# Fitting a minibinder to a fungal homing endonuclease

The surface this binder covers is largely hydrophobic: aromatic side chains from helices and a loop, bordered by strands and a few charged residues. It belongs to a LAGLIDADG domain-containing homing endonuclease protein from Leptosphaeria maculans, and the sequence here may be a single domain of it.

Target: MDAEGCFFVKSLYNKNNELRFVLGCQITQHSRDSLVMHKICSFFNCGRVEVSRMIYDNYVVTKLPDINKIIIPFFTKYPIRGSKRKEFECWVDVAKLMSSKAHLTKEGSEKILQTKLQMNTFRKEDGNN

Starting minibinder, 81 residues: MSIVEALKVILAYVRAGGAEDPEDLREAISVLKARERYRRAHEAYEEKYGPVPEDPGELTASEALALLGFFLQAYEEEQAE

Predicted starting complex, target first:
């Protein structure tokens, strides 16, 4: 199993059956040595380590202030290149929409869903790697 | 490029999924290896996992993450002096 990073937008319904979104990024590794994920948390001073099924370690960032103040500026200074750049740009657009509370409106939620679908299209284009 | 900047470049390579443009990765590894503590960390990685390719763009994201772990251990030790 290989490590991989991804930017994601998850769609969820809350207890009032209202559509909500979780914006995040993660690094996943199938590894016996999870210490590297904890070292990343310490180095960035944000995010958390989650363990899935005892065999995957995930470094995850989902707090919008951390995304806006740490993750986005990081990848602005150290740009993602190639095909994953388009995926990242879509992800940043969603972060802007959520920061402006647009996700609380029907129009904004629809725009986030369209952007999420566009992100998935760019992932499929990368699948031939 | 500083040590902290070099570590961030390797992390960015991992987050990108490992494939696209190795030039920044090559420079970051070179910057780190210029210092004895990090050169030893690089050697320890190679003892465990085999040689880092001459072209670092051939590293998978998983390999780059493992290498980063060795460099971050060196960084923590340097900070603890």
């Amino acid at each position: 199993m290989d490590a991989e990073g991804c930017f994601f937008v998850k769609s969820l319904y809350n207890k009032n059956n209202e559509l909500r979104f979780v914006l995040g990024c993660q690094i996943t590794q199938h590894s016996r040595d999870s210490l590297v994920m904890h070292k990343i948390c310490s180095f960035f001073n944000c995010g958390r380590v989650e363990v899935s099924r005892m065999i995957y370690d995930n470094y995850v960032v989902t707090k919008l202030p951390d995304i806006n103040k740490i993750i986005i500026p990081f990848f602005t200074k150290y740009p993602i290149r190639g095909s994953k750049r388009k995926e990242f740009e879509c992800w940043v657009d969603v972060a802007k929409l959520m920061s402006s509370k647009a996700h609380l409106t029907k129009e904004g939620s629809e725009k986030i869903l369209q952007t999420k679908l566009q992100m998935n299209t760019f992932r499929k284009e990368d699948g031939n790697n | 490029m500083s040590i902290v900047e070099a570590l961030k470049v390797i992390l960015a390579y991992v987050r990108a999924g490992g494939a696209e443009d190795p030039e920044d990765l090559r420079e970051a590894i070179s910057v780190l290896k210029a210092r004895e503590r990090y050169r030893r960390a690089h050697e320890a990685y190679e003892e465990k996992y085999g040689p880092v390719p001459e072209d670092p763009g051939e590293l998978t994201a998983s390999e780059a993450l493992a290498l980063l772990g060795f460099f971050l251990q060196a960084y923590e030790e340097e900070q603890a002096e």

All structures and binding effects described here are computed, not measured.

The binder meets the target mainly through helices 1 and 4. Each design adds mutations to the reference, meaning the best design so far, which is initially the starting sequence.

## The helices around the aromatic patch

In binder helix 1, L11 rests on target I40, F44 and F74, and A12 on target F74 and Y78. What do L11I and A12V do together?

Result: Predicted binding is about the same, and the reference stays. I11 trades target I40 for F43, V12 keeps alanine's partners, and binder R15 and L68 pick up target C6 and I40. The hydrophobic packing seems merely rearranged.

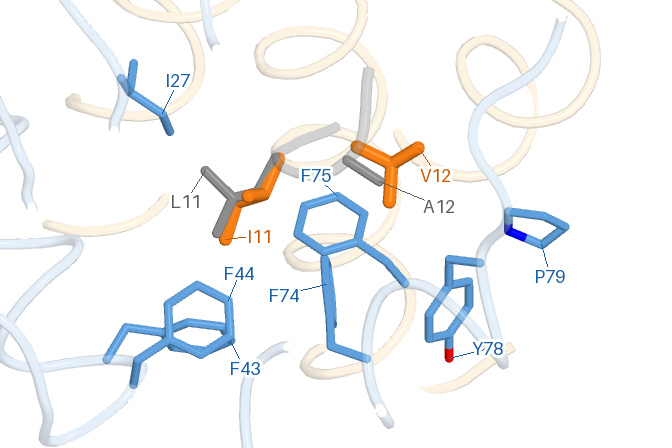
L11I and A12V near target F43, F44, F74 and Y78, with old side chains gray, new ones orange and target residues blue. These views use one predicted model apiece and draw its polar contacts as dashes; the text follows the consensus of the predictions, so the two can differ.

Binder D24, in helix 2, has no steady contact with the target. Does removing its charge with D24Q matter?

Result: The design is a poorer predicted binder and is dropped. It cannot be placed confidently on the target, and the contacts do not explain why.

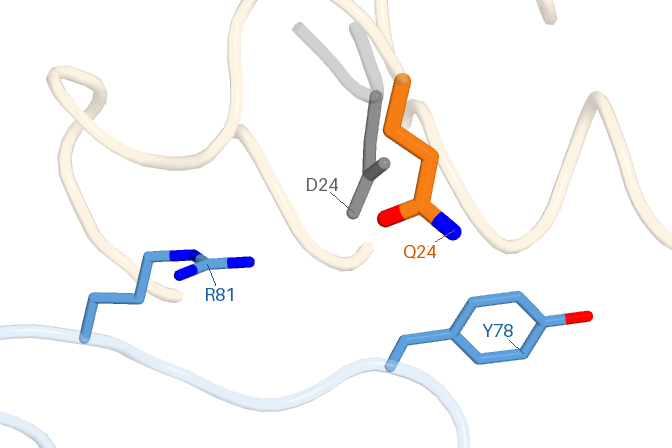
D24Q with target Y78 and R81.

In binder helix 4, L72 lies against target K39 and F43. How does its isomer fare in L72I?

Result: It underperforms in silico, with no reliable binding arrangement. Isoleucine branches closer to the backbone, which may spoil the fit or the helix.

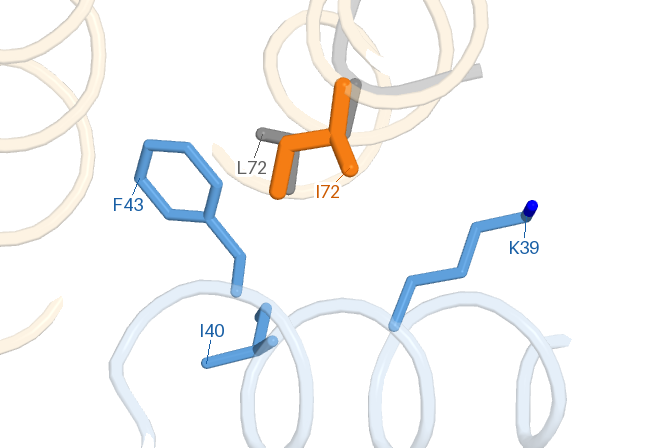
L72I with target K39, I40 and F43.

What about L72Y, which offers the same target K39 and F43 an aromatic ring?

Result: This is inferior by the score, and its placement is also uncertain. The site may favor leucine's particular size and shape, so L72 stays.

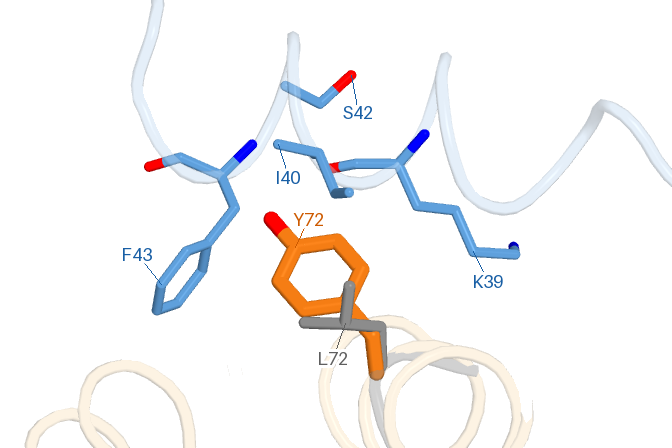
L72Y overlaid on the earlier pose, with target K39, I40, S42 and F43.

## The end of helix 1 and its loop

Binder E20, in the loop after helix 1, touches target R81. What follows from reversing its charge with E20R?

Result: The mutation is predicted to boost binding greatly, and this design becomes the reference. R20 hydrogen-bonds to the backbone of target Y78 and P79 and leans on Y78. Binder A19 gains a backbone-to-backbone hydrogen bond with target R81, while binder R15 and A16 reach target F44 and I80. Arginine can donate hydrogen bonds where glutamate cannot, which probably anchors the two loops together.

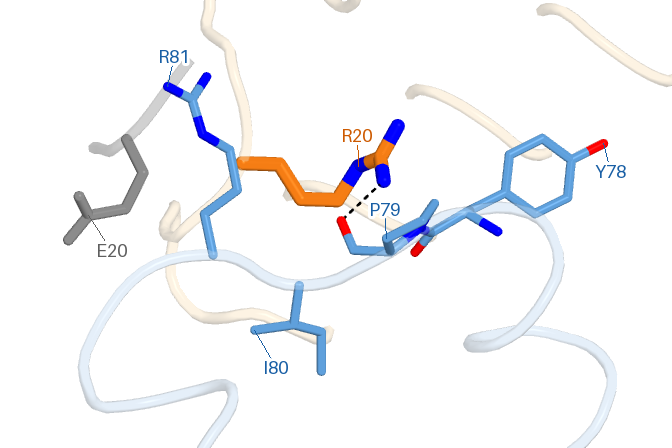
E20R with target Y78, P79, I80 and R81, the old binder overlaid on the new pose.

Binder L7 touches target F43, and binder L11 sits among target I40, F44 and F74. How does the pair L7Y and L11S fare?

Result: It is predicted to be severely damaging and is discarded. No dependable pose emerges. Serine may leave a hydrophobic hollow unfilled, or tyrosine may crowd the interface; this design cannot separate the two.

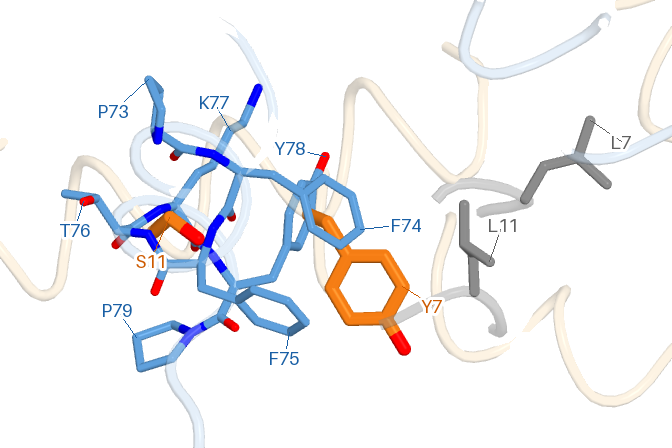
L7Y and L11S overlaid on the earlier pose, with target F74, F75, K77 and Y78.

Binder R15 lies against target I27, F44, F74 and F75 and hydrogen-bonds to target Y59, while binder loop residue E58 has no lasting contact. What do R15F and E58S bring?

Result: The design is far superior by the score and takes over as the reference, carrying both mutations forward. F15 nestles against target F7, C25, Q26, I27, Y59 and F75, and S58 still has no steady partner. Binder L11 gains target F43, and binder S62 loses some packing on target A3. A ring plausibly suits this mostly nonpolar pocket better than a charge does, though neither mutation is tested alone.

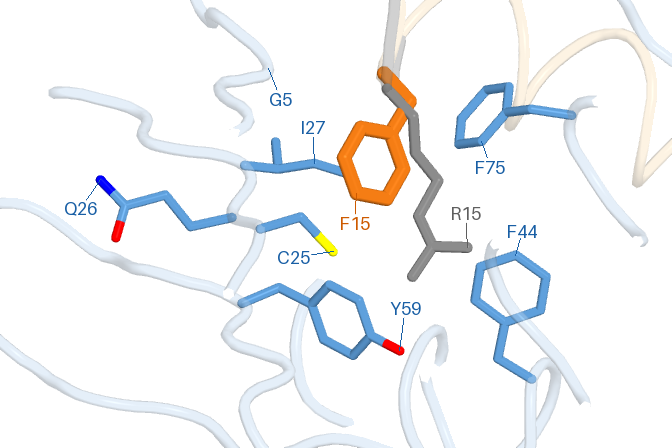
R15F with target C25, Q26, I27, Y59 and F75.

## The rim, the pocket and helix 4

Binder D24 still lacks a steady target partner. What if D24E lengthens it but keeps the charge?

Result: The mutation is predicted to be tolerated, without displacing the reference. E24 makes no stable contact either. The contrast with D24Q hints that negative charge matters here, although the two are made on different references.

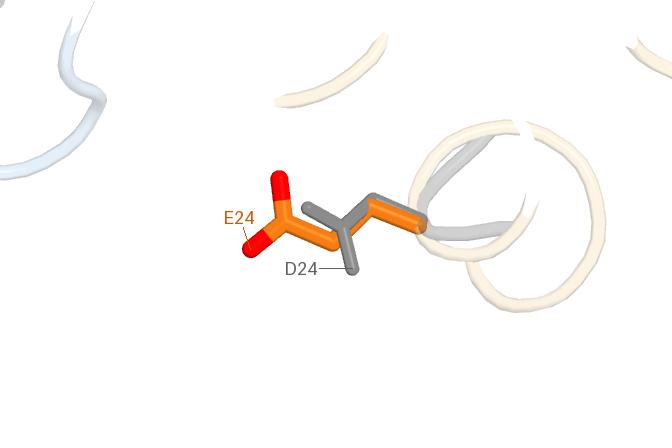
D24E, with no target residue close enough to draw.

Binder V9, in helix 1, touches target Y78. Does the extra carbon of V9I make a difference?

Result: Predicted binding is essentially unchanged, so V9 stays. I9 meets the same tyrosine and apparently finds nothing more to grip.

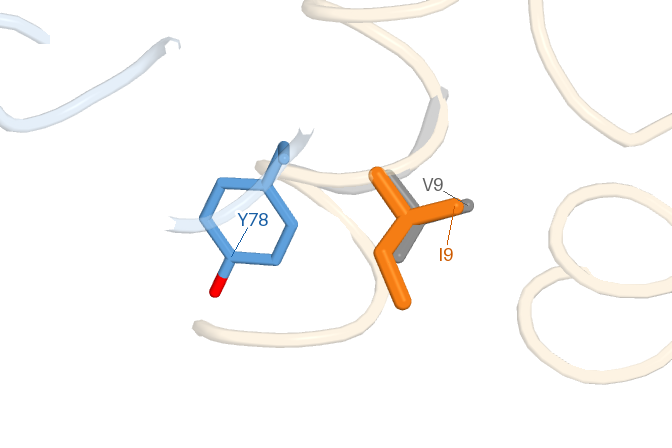
V9I with target Y78.

In binder helix 4, Q73 rests on target K39 and hydrogen-bonds to it. What happens with Q73Y?

Result: The design ties with the reference in silico and is not kept. Y73 retains the packing without the hydrogen bond, suggesting that this bond contributes little.

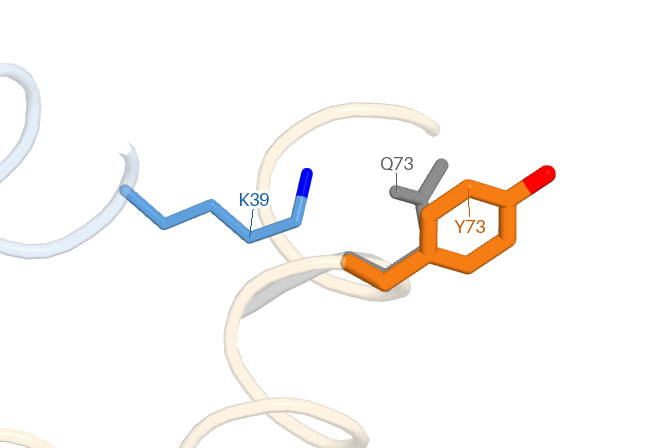
Q73Y with target K39.

Binder F15 occupies the pocket around target I27 and F75, and binder E76 packs and forms a salt bridge with target K39. What is the effect of F15E with E76D?

Result: The pair is predicted to diminish binding sharply and is set aside. E15 holds only target I27 and F75, binder L11 loses target F43, and D76 keeps the salt bridge but not the packing. A carboxylate in a nonpolar pocket is the likelier cost, though D76 may contribute.

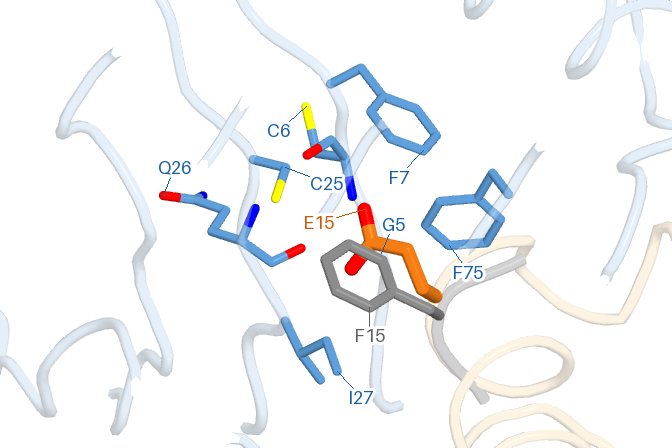
F15E with target F7, C25, Q26, I27 and F75.

Binder Y75, in helix 4, leans on target F43. How does the smaller ring of Y75H compare?

Result: The score is about level, and the reference holds. H75 also meets target F43, so ring size seems flexible here.

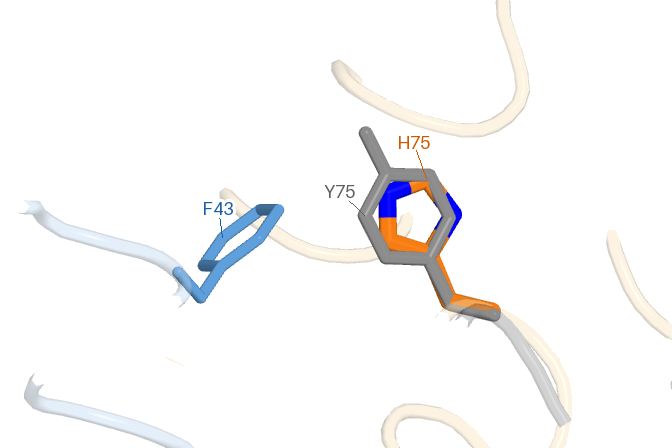
Y75H with target F43.

And Y75F, which removes only the hydroxyl from that same partner of target F43?

Result: This too is neutral in silico and is not adopted. F75 of the binder preserves the contact, implying that the hydroxyl is dispensable.

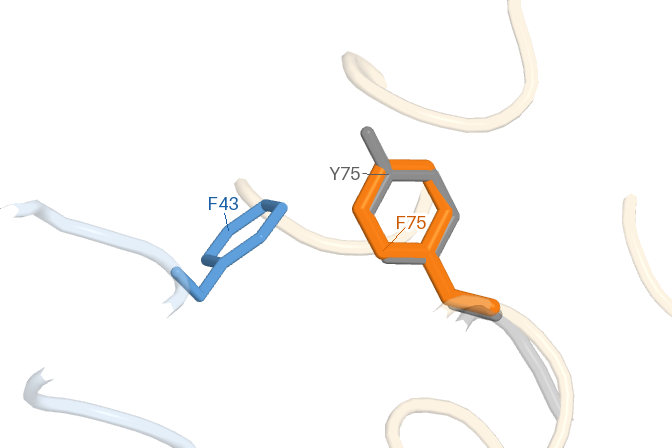
Y75F with target F43.

## The start of helix 1 and the approach to helix 4

Binder E5 forms a salt bridge with target K77. What does E5Y do?

Result: The design is a poorer predicted binder, so E5 remains. Y5 lies against target K77 and Y78, but that packing apparently cannot repay the lost charge pair.

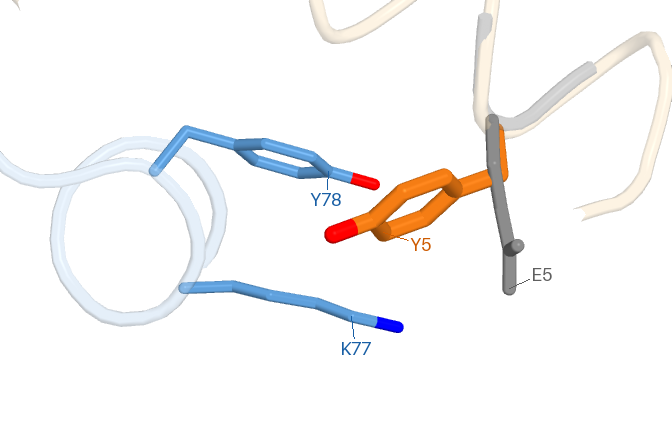
E5Y with target K77 and Y78.

Binder K8 stretches across target F43, F74 and Y78, while binder F15 sits in the pocket lined by target F7, I27 and Y59. How do K8W and F15I fare together?

Result: They underperform by a wide margin in silico and are dropped. W8 now meets target F44, I70 and F74, and I15 loses target Q26 and Y59. Binder L11 loses target F43 and F74, binder A12 swaps target Y78 for F75, and binder E5 gains a hydrogen bond to target Y78. Tryptophan may shift the helix, isoleucine may underfill the pocket, or both.

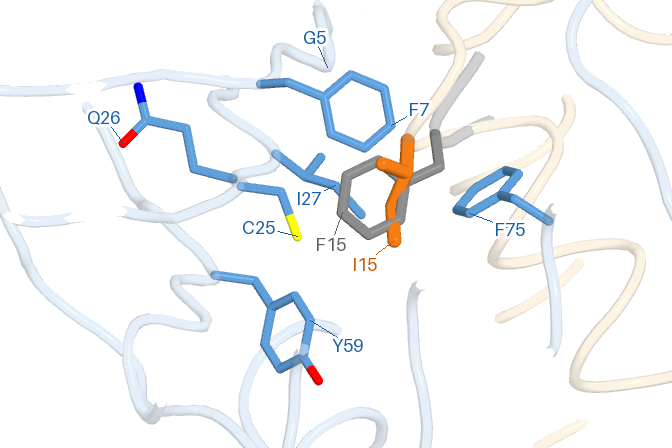
F15I with target F7, C25, Q26, I27, Y59 and F75.

What if K8N alone changes the lysine that spans target F43, F74 and Y78?

Result: It is predicted to be tolerated, and the reference is retained. N8 keeps the same partners, although binder V4 loses target F43 and binder F15 loses target Q26. Lysine's charge and length appear inessential.

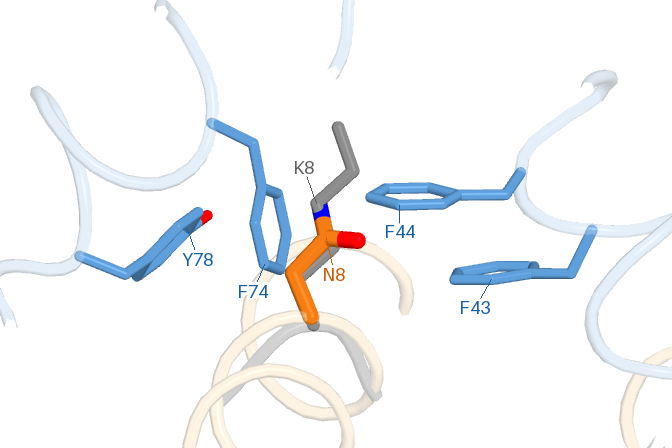
K8N with target F43, F44, F74 and Y78.

Binder E5 pairs with target K77, and binder Q73 hydrogen-bonds to target K39. What comes of E5D with Q73L?

Result: The score barely moves, and neither mutation is carried forward. D5 keeps the salt bridge and adds a hydrogen bond to target Y78, while L73 only packs against target K39. This fits a preference for an acid at binder position 5 and latitude at 73.

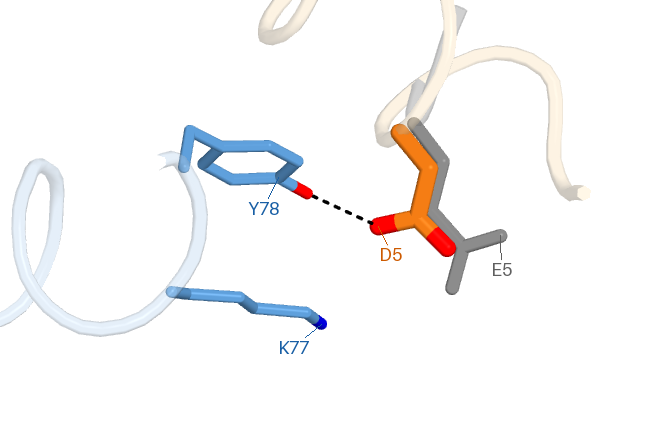
E5D with target K77 and Y78.

Binder T60, in the loop before helix 4, has no persistent target contact. Does T60N change anything?

Result: Predicted binding is much the same, so T60 stays. N60 just grazes target D2, and binder S62 gains a hydrogen bond to the backbone of target M1. These peripheral contacts seem to add little.

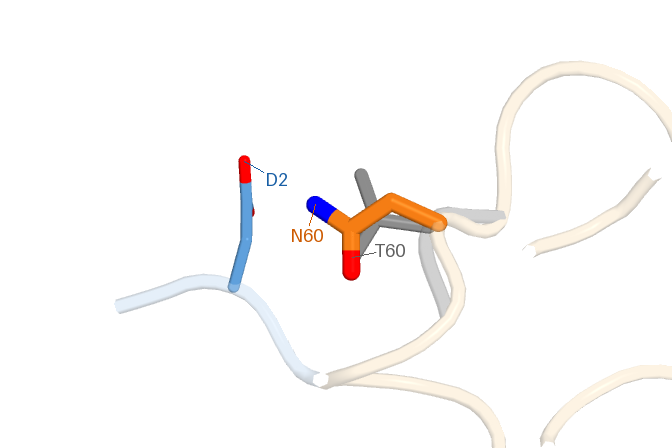
T60N with target D2.

## The whole interface

The best design carries R15F, E20R and E58S. It is a far better predicted binder than the start, and its interface is modelled with confidence.

Final sequence: MSIVEALKVILAYVFAGGARDPEDLREAISVLKARERYRRAHEAYEEKYGPVPEDPGSLTASEALALLGFFLQAYEEEQAE

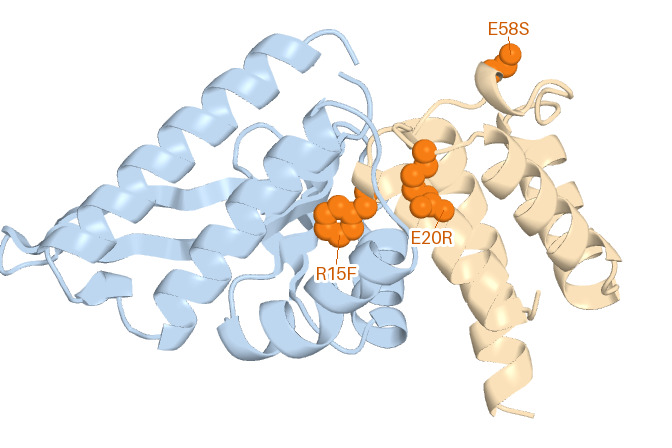
The final complex, with the target pale blue, the binder pale orange and side chains that differ from the start as orange spheres.

The predictions favor a hydrophobic face on binder helix 1, with L7, L11 and A12 covering target F43, F44, F74 and Y78. They favor phenylalanine at binder position 15, in the pocket by target F7, I27, Y59 and F75, though every change there comes with a second mutation.

Around that core, they favor arginine at binder position 20 for the backbone of target Y78 and P79, an acid at 5 for target K77, and leucine at 72 against target K39 and F43. Binder positions 9, 73 and 75 accept the substitutions tried, and 8 accepts asparagine.

The predictions argue against replacing the acids at binder positions 5 and 24 with neutral residues, and against isoleucine or tyrosine at 72. With less certainty about which mutation is responsible, they also disfavor a charged or smaller residue at 15, serine at 11, and bulky rings at 7 or 8.